An aspartate in a loop of the PAAR domain-containing protein from Burkholderia contaminans stands out at this site, offering a negative charge beside a largely nonpolar surface. The binder is a 124-residue nanobody, and both chains are numbered sequentially, without an antibody numbering scheme. Every structure and outcome here is a model's prediction, and none has been checked by experiment.

Target sequence: MQDIVCEGDMTDHGGVVMQGFANSDLNGRKIAGLGHLVSCPKCKGVFPIAEGSPSYDIDGVPVALHNMKTSCGASLIAGGSHGSVG

Starting nanobody: EVQLVESGGGLVQPGGSLRLSCAASGRTSRVVTAGWYRQAPGKGRELVAGITVRDDSTGYADSVKGRFTISRDNAKNTLYLQMNSLRPEDTAVYYCAFESPVRGPGGYRLEVYWGQGTLVTVSS

This is the structural model for those sequences.
Amino acid sequence: MQDIVCEGDMTDHGGVVMQGFANSDLNGRKIAGLGHLVSCPKCKGVFPIAEGSPSYDIDGVPVALHNMKTSCGASLIAGGSHGSVG
Amino acid sequence: EVQLVESGGGLVQPGGSLRLSCAASGRTSRVVTAGWYRQAPGKGRELVAGITVRDDSTGYADSVKGRFTISRDNAKNTLYLQMNSLRPEDTAVYYCAFESPVRGPGGYRLEVYWGQGTLVTVSS
């Protein structure tokens, strides 16, 4: 079971997910997906989410899940009870 | 099998503007995000602006926010970067990138298609 990552969730590099799907949210926060941008203070830049769910997509874009990586190698941390896929 | 051609680079004075273009061809229907990266001499390639294809949501590196604007023309399959208030530290080779899902271990990954780059020089 892996929690869904949303805009505003953090990374283990201290970064923040900056984007999510405009029309798809959980508990008022936009769901994040493959290619959405994440800030990273450790790597000093912005980096796309580089992994996505094998099973769940929104309009052809795989959903981002807890522990998936950004292109700089940071791990996404799904915050709280966003919902889960698994 | 996505081919990208950048144009619009050149020499410009600080405070000036340039508009970069990236014409895409080939199998673009699977592209989920596109962006502009830059690489200054002796540095790594960094993302400066990205845009999602489905809903045109944009994101910017802090160093360019408020000065650069990414946009696309879906009918012409073209990505743009409007660069205003240019500074010497913006000097770099700029690359467009189109990114598509590809199946990897445990799920999907991004496959990135790159152009050959266009040089922007901001000289005081």

That aspartate, target Asp59, begins in a salt bridge with Arg54 of the binder's CDR2, a loop that also hydrogen bonds to target Gln19 and Ala22. From CDR3, Tyr108 lies against target Pro54 and Pro62, Arg109 pairs with Glu51, and Leu110 covers Leu34, Gly35, Pro48 and Ala50. Binder Val32 and Thr33 in CDR1 meet target Val61 and Gly35, and framework Leu47 rests on Leu37 and Val46.

Round 1 tries p.Gly106Ser in CDR3, and the ranking is essentially unchanged. Serine, like glycine, only grazes target Pro54, so its hydroxyl seems to add little. Binder Arg54 loses its packing on target Val61. The starting design remains the running best.

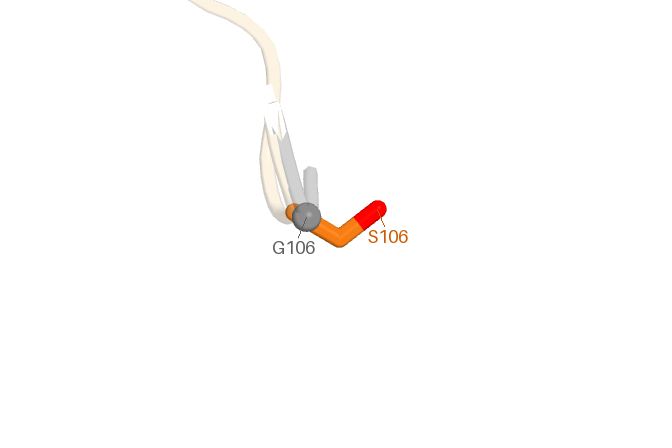
Binder p.Gly106Ser has no target residue near enough to draw; in close-ups the old side chain is gray, the new one orange and target residues blue. Each close-up shows one of several predicted models, with close polar atoms joined by dashes; some don't hold up in repeat predictions, and the text doesn't count them.

In round 2, p.Gly50Lys/p.Tyr108Lys underperforms in silico and is dropped. Lys50 in CDR2 hydrogen bonds to the backbone of target Gly35, where glycine only brushed Leu37, and Lys108 keeps the tyrosine's contacts. Neighbouring CDR2 contacts shift: binder Thr52 and Ser57 gain hydrogen bonds, while Arg54 and Thr58 lose theirs to target Asp59 and Gln19. Either the rearrangement or the missing aromatic ring could be responsible.

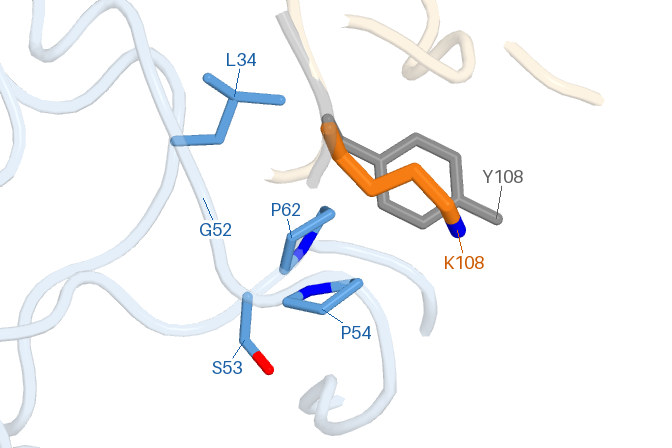
Binder p.Tyr108Lys with target Gly52, Pro54 and Pro62.

With p.Pro101Ala/p.Gly107Tyr, both in CDR3, round 3 ranks higher and becomes the running best. Ala101 gives up the proline's packing on target Leu34. Tyr107 lies against target Glu51 and Met68, whereas glycine hardly reached Gly52 and Pro54. The added surface plausibly outweighs the accompanying loss of binder Arg109's salt bridge to Glu51, though this round cannot separate the two substitutions.

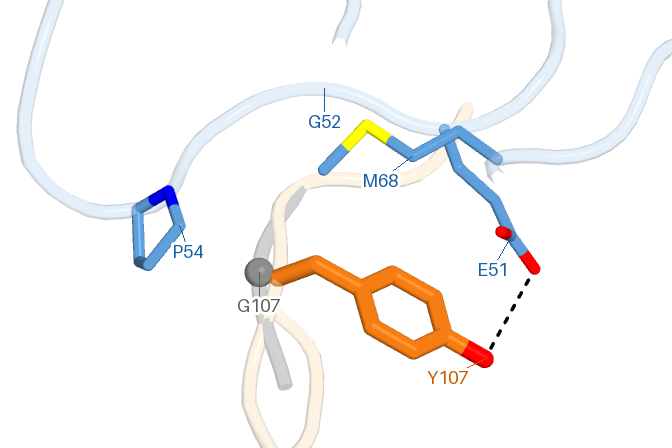
Binder p.Gly107Tyr with target Glu51, Gly52, Pro54 and Met68.

Round 4, p.Arg109Tyr in CDR3, comes out about level and is not kept. Arginine, now without its salt bridge, only skims target Leu34 and Ala50, and tyrosine does the same. So little contact may explain why trading a charge for a ring hardly registers.

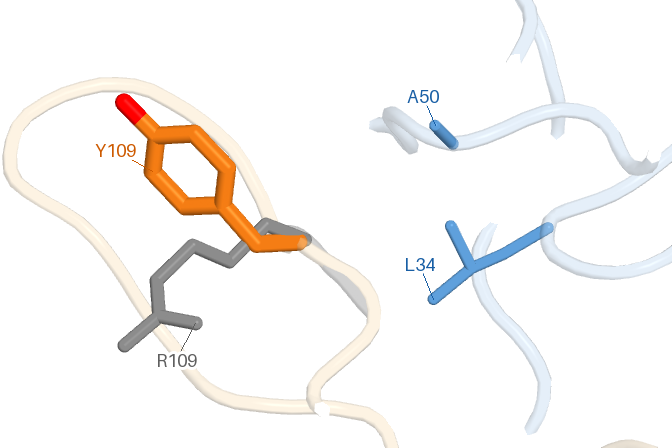
Binder p.Arg109Tyr with target Leu34 and Ala50.

Round 5 combines p.Gly106Asp/p.Arg109Tyr for a predicted gain, and both are carried forward. This time Tyr109 settles against target Glu51, while Asp106 stays as marginal to Pro54 as glycine was. Since Tyr109 alone was neutral, the gain appears to need Asp106, by itself or in partnership. The aspartate might bias the loop's shape, but its contacts do not reveal how it helps.

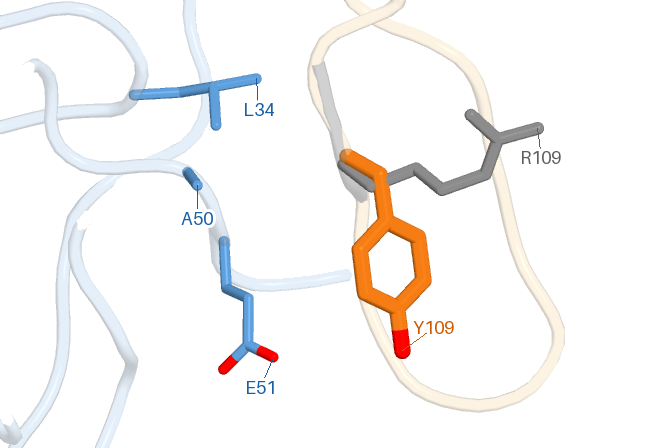
Binder p.Arg109Tyr with target Leu34, Ala50 and Glu51.

The substitution in round 6 is p.Tyr108Leu, which ranks lower and is set aside. Leucine preserves the main-chain hydrogen bond with target Gly52 and the packing on Pro54 and Pro62, so the contacts do not explain the loss. Aromatic rings often stack well on prolines, which may favor tyrosine over both leucine and lysine here.

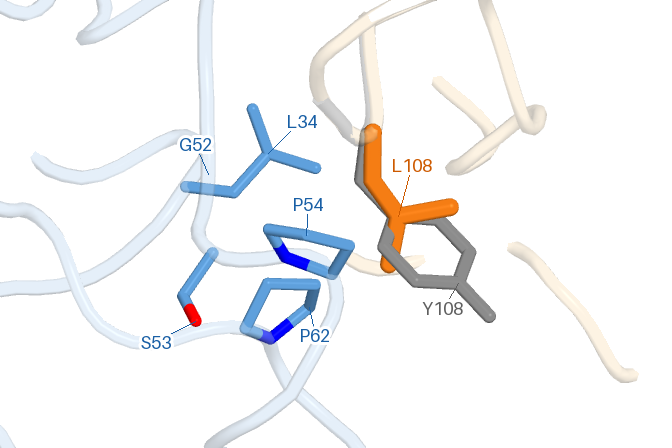
Binder p.Tyr108Leu with target Gly52, Pro54 and Pro62.

Round 7 introduces p.Gly59Arg/p.Tyr108Asp, a large predicted loss. The model can no longer place the binder reliably, so no new contacts can be read. Aspartate is a poor chemical match for the target prolines that Tyr108 covers, and arginine adds bulk in CDR2 where glycine sat close to target Gln19 and Leu37. Either could be at fault, and neither is kept.

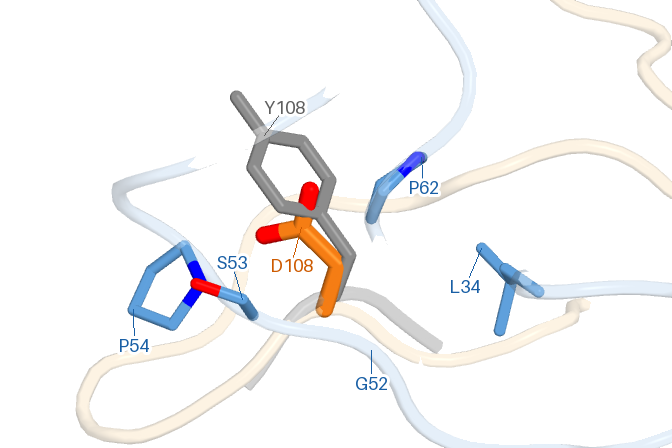
Binder p.Tyr108Asp with target Gly52, Pro54 and Pro62.

Under p.Tyr107Pro in round 8, the modelled interface deteriorates sharply. Proline still meets target Glu51 but no longer reaches Met68. That lost contact, perhaps together with a stiffer backbone, is the likely cost, and tyrosine stays.

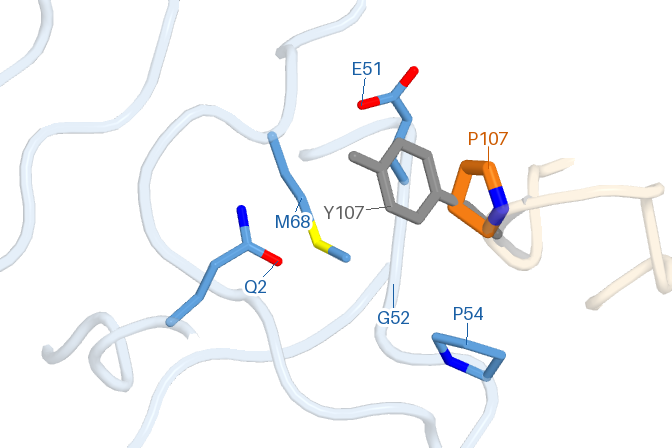
Binder p.Tyr107Pro with target Glu51 and Met68.

Round 9 restores the original residue with p.Tyr107Gly and ranks far lower. Packing on target Glu51 and Met68 disappears. Binder Tyr109 also leaves Glu51 and Asp55 stops packing on Ala22, losses that a new main-chain hydrogen bond from Leu110 to target Ala50 does not offset. This reversion isolates Tyr107 as important to the running best, which retains it, and suggests that it drove the gain in round 3.

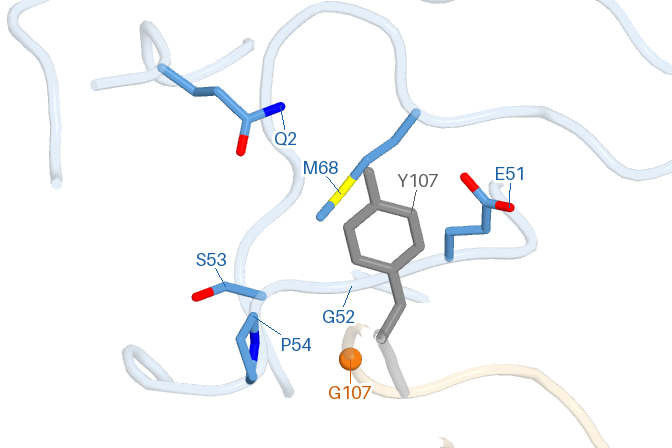
Binder p.Tyr107Gly with target Glu51, Gly52, Ser53, Pro54 and Met68.

In round 10, p.Asp55Ser in CDR2 brings a predicted loss and is discarded. Aspartate packs on target Ala22 and hydrogen bonds to its backbone, whereas serine makes only glancing contact. The shorter side chain probably cannot span the gap.

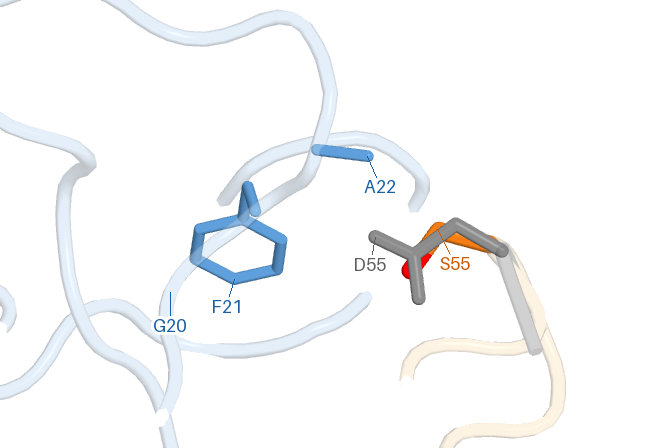
Binder p.Asp55Ser with target Gly20, Phe21 and Ala22.

Round 11 tests p.Ser57Lys, also in CDR2, and it underperforms badly in silico. Lysine keeps the main-chain hydrogen bond to target Gln19 and adds packing there, while binder Tyr109 loses contact with Glu51. The local contacts hardly account for so large a drop, although a positive charge may be unwelcome with target Lys30 in the vicinity. The running best stands.

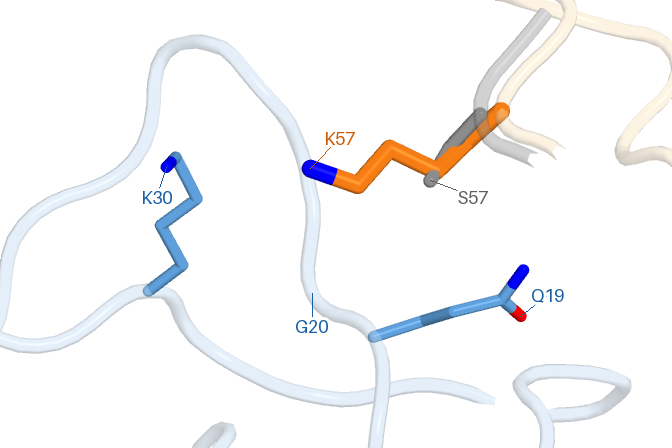
Binder p.Ser57Lys with target Gln19, Gly20 and Lys30.

With p.Ser57Asp in round 12, the modelled interface improves, giving a new running best. Aspartate retains serine's main-chain bond to target Gln19 and packs on that residue, and binder Arg54 now lies against Phe21 and hydrogen bonds to the Ala22 backbone. Lysine packed on Gln19 too, so the benefit more likely comes from the short, negative side chain and the reseating of Arg54.

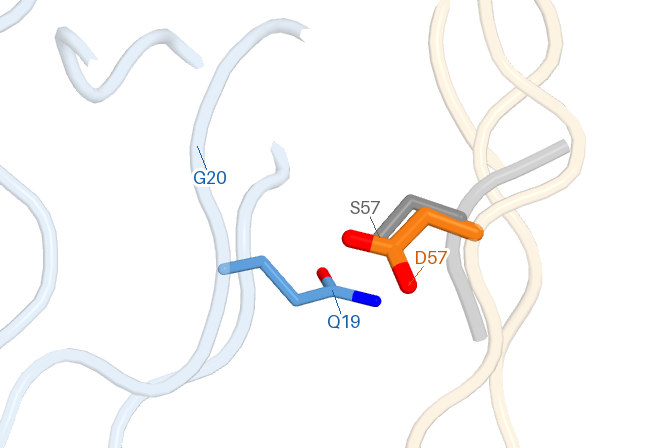
Binder p.Ser57Asp with target Gln19 and Gly20.

Round 13, p.Asp55Gln/p.Leu110Glu, ranks far lower and is rejected. No dependable binding pose emerges. Glutamate would put a charge on the nonpolar patch of target Leu34, Gly35, Pro48 and Ala50 that leucine covers, and glutamine alters the group that bonds to Ala22. The first looks more disruptive, but their effects are not separated.

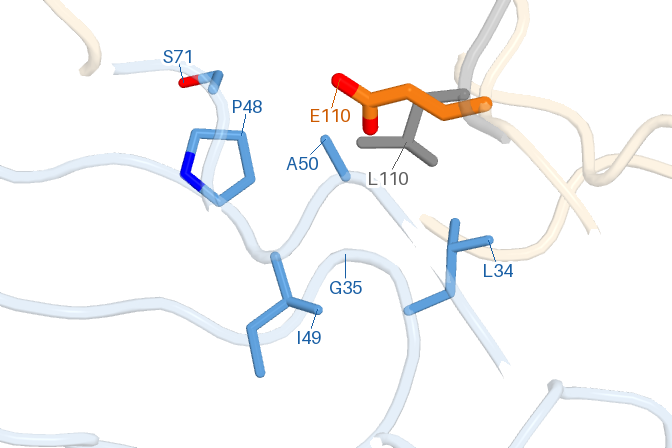
Binder p.Leu110Glu with target Leu34, Gly35, Pro48 and Ala50.

The CDR2 pair p.Asp57Leu/p.Thr58Lys underperforms the running best in silico in round 14 and is not adopted. Leu57 packs on target Gln19 and His36 but loses the main-chain bond to Gln19, which Lys58 makes instead, where threonine scarcely touched. Binder Arg54 leaves target Phe21 and Ala22 and trades packing on Asp59 for a bond to its backbone. Undoing the arrangement that arrived with Asp57 may be the cost.

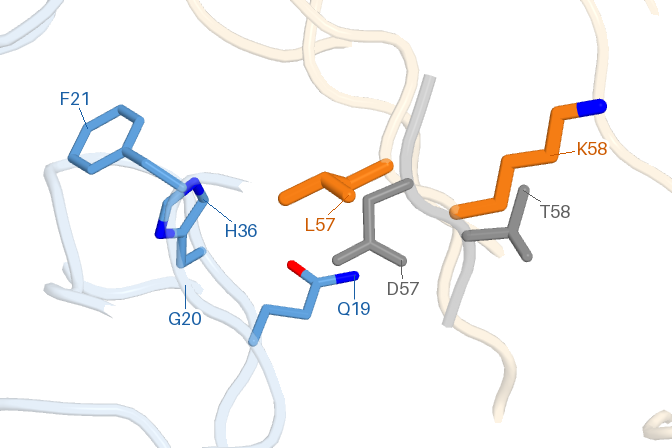
Binder p.Asp57Leu/p.Thr58Lys with target Gln19, Gly20, Phe21 and His36.

Round 15 makes p.Gly50Val/p.Arg103Asp, and the predicted loss is steep. Val50 packs on target Leu37, but binder Leu47 loses that same partner, Val32 comes off Val61, and Arg54 loses its bond to Ala22. In CDR3, Asp103 has no lasting contact where arginine grazed target Pro54. Valine may wedge the surfaces apart, though the charge reversal could also contribute. Neither substitution is retained.

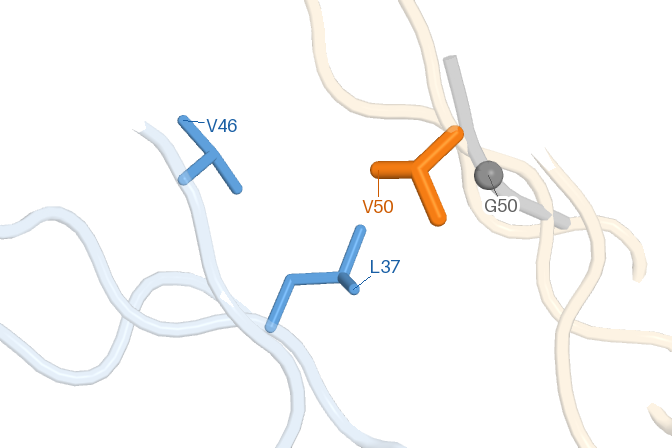
Binder p.Gly50Val with target Leu37 and Val46.

In round 16, p.Asp55Arg ranks far below the running best. Arg55 keeps the contacts with target Ala22, packs on Phe21 and forms a salt bridge with Asp59. Meanwhile binder Arg54 loses its own links to Phe21 and Ala22 and its salt bridge, gaining only a bond to the Asp59 backbone. The adjacent arginines seem to compete for the same partners, so Asp55 stays.

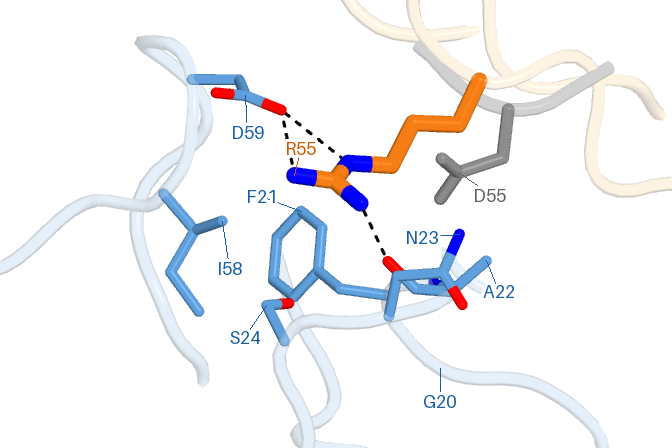
Binder p.Asp55Arg with target Phe21, Ala22 and Asp59.

The best design overall is that of round 12, carrying p.Ser57Asp/p.Pro101Ala/p.Gly106Asp/p.Gly107Tyr/p.Arg109Tyr. It far outperforms the starting nanobody in silico, and its interface is modelled with confidence.

Final nanobody: EVQLVESGGGLVQPGGSLRLSCAASGRTSRVVTAGWYRQAPGKGRELVAGITVRDDDTGYADSVKGRFTISRDNAKNTLYLQMNSLRPEDTAVYYCAFESAVRGPDYYYLEVYWGQGTLVTVSS

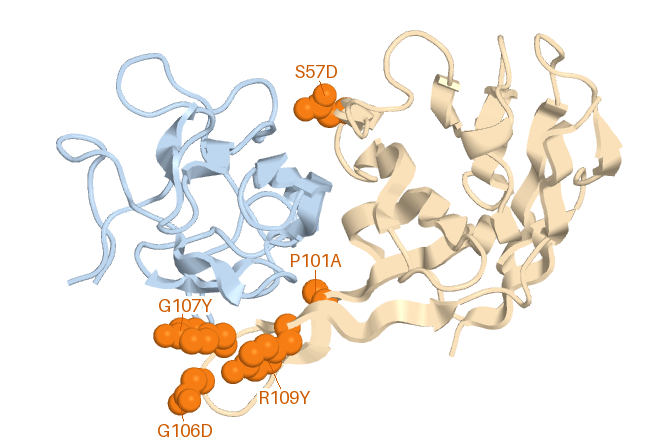
The final complex, with the target pale blue, the binder pale orange and side chains that differ from the start as orange spheres.

The predictions favor a binder with aromatic packing in CDR3 and short acidic residues beside an arginine in CDR2. In CDR3, the best support is for Tyr107 spanning target Glu51 and Met68, and for Tyr108 on Pro54 and Pro62. Tyr109 against Glu51 helps only in company with Asp106, and Leu110 suits the nonpolar patch around target Leu34 and Pro48. In CDR2, Asp55 bonds to target Ala22 and Asp57 meets Gln19, while Arg54 engages Phe21, Ala22 and Asp59. Binder Val32, Thr33 and Leu47 complete the surface, though they were never varied.

The models disfavor glycine or proline at binder position 107, leucine at 108, serine or arginine at 55, and lysine at 57. Paired substitutions also argue, less decisively, against charges at binder 108 and 110 and against enlarging its glycines at 50 and 59. A new contact is of little predicted value here when it displaces one that a neighbour already makes.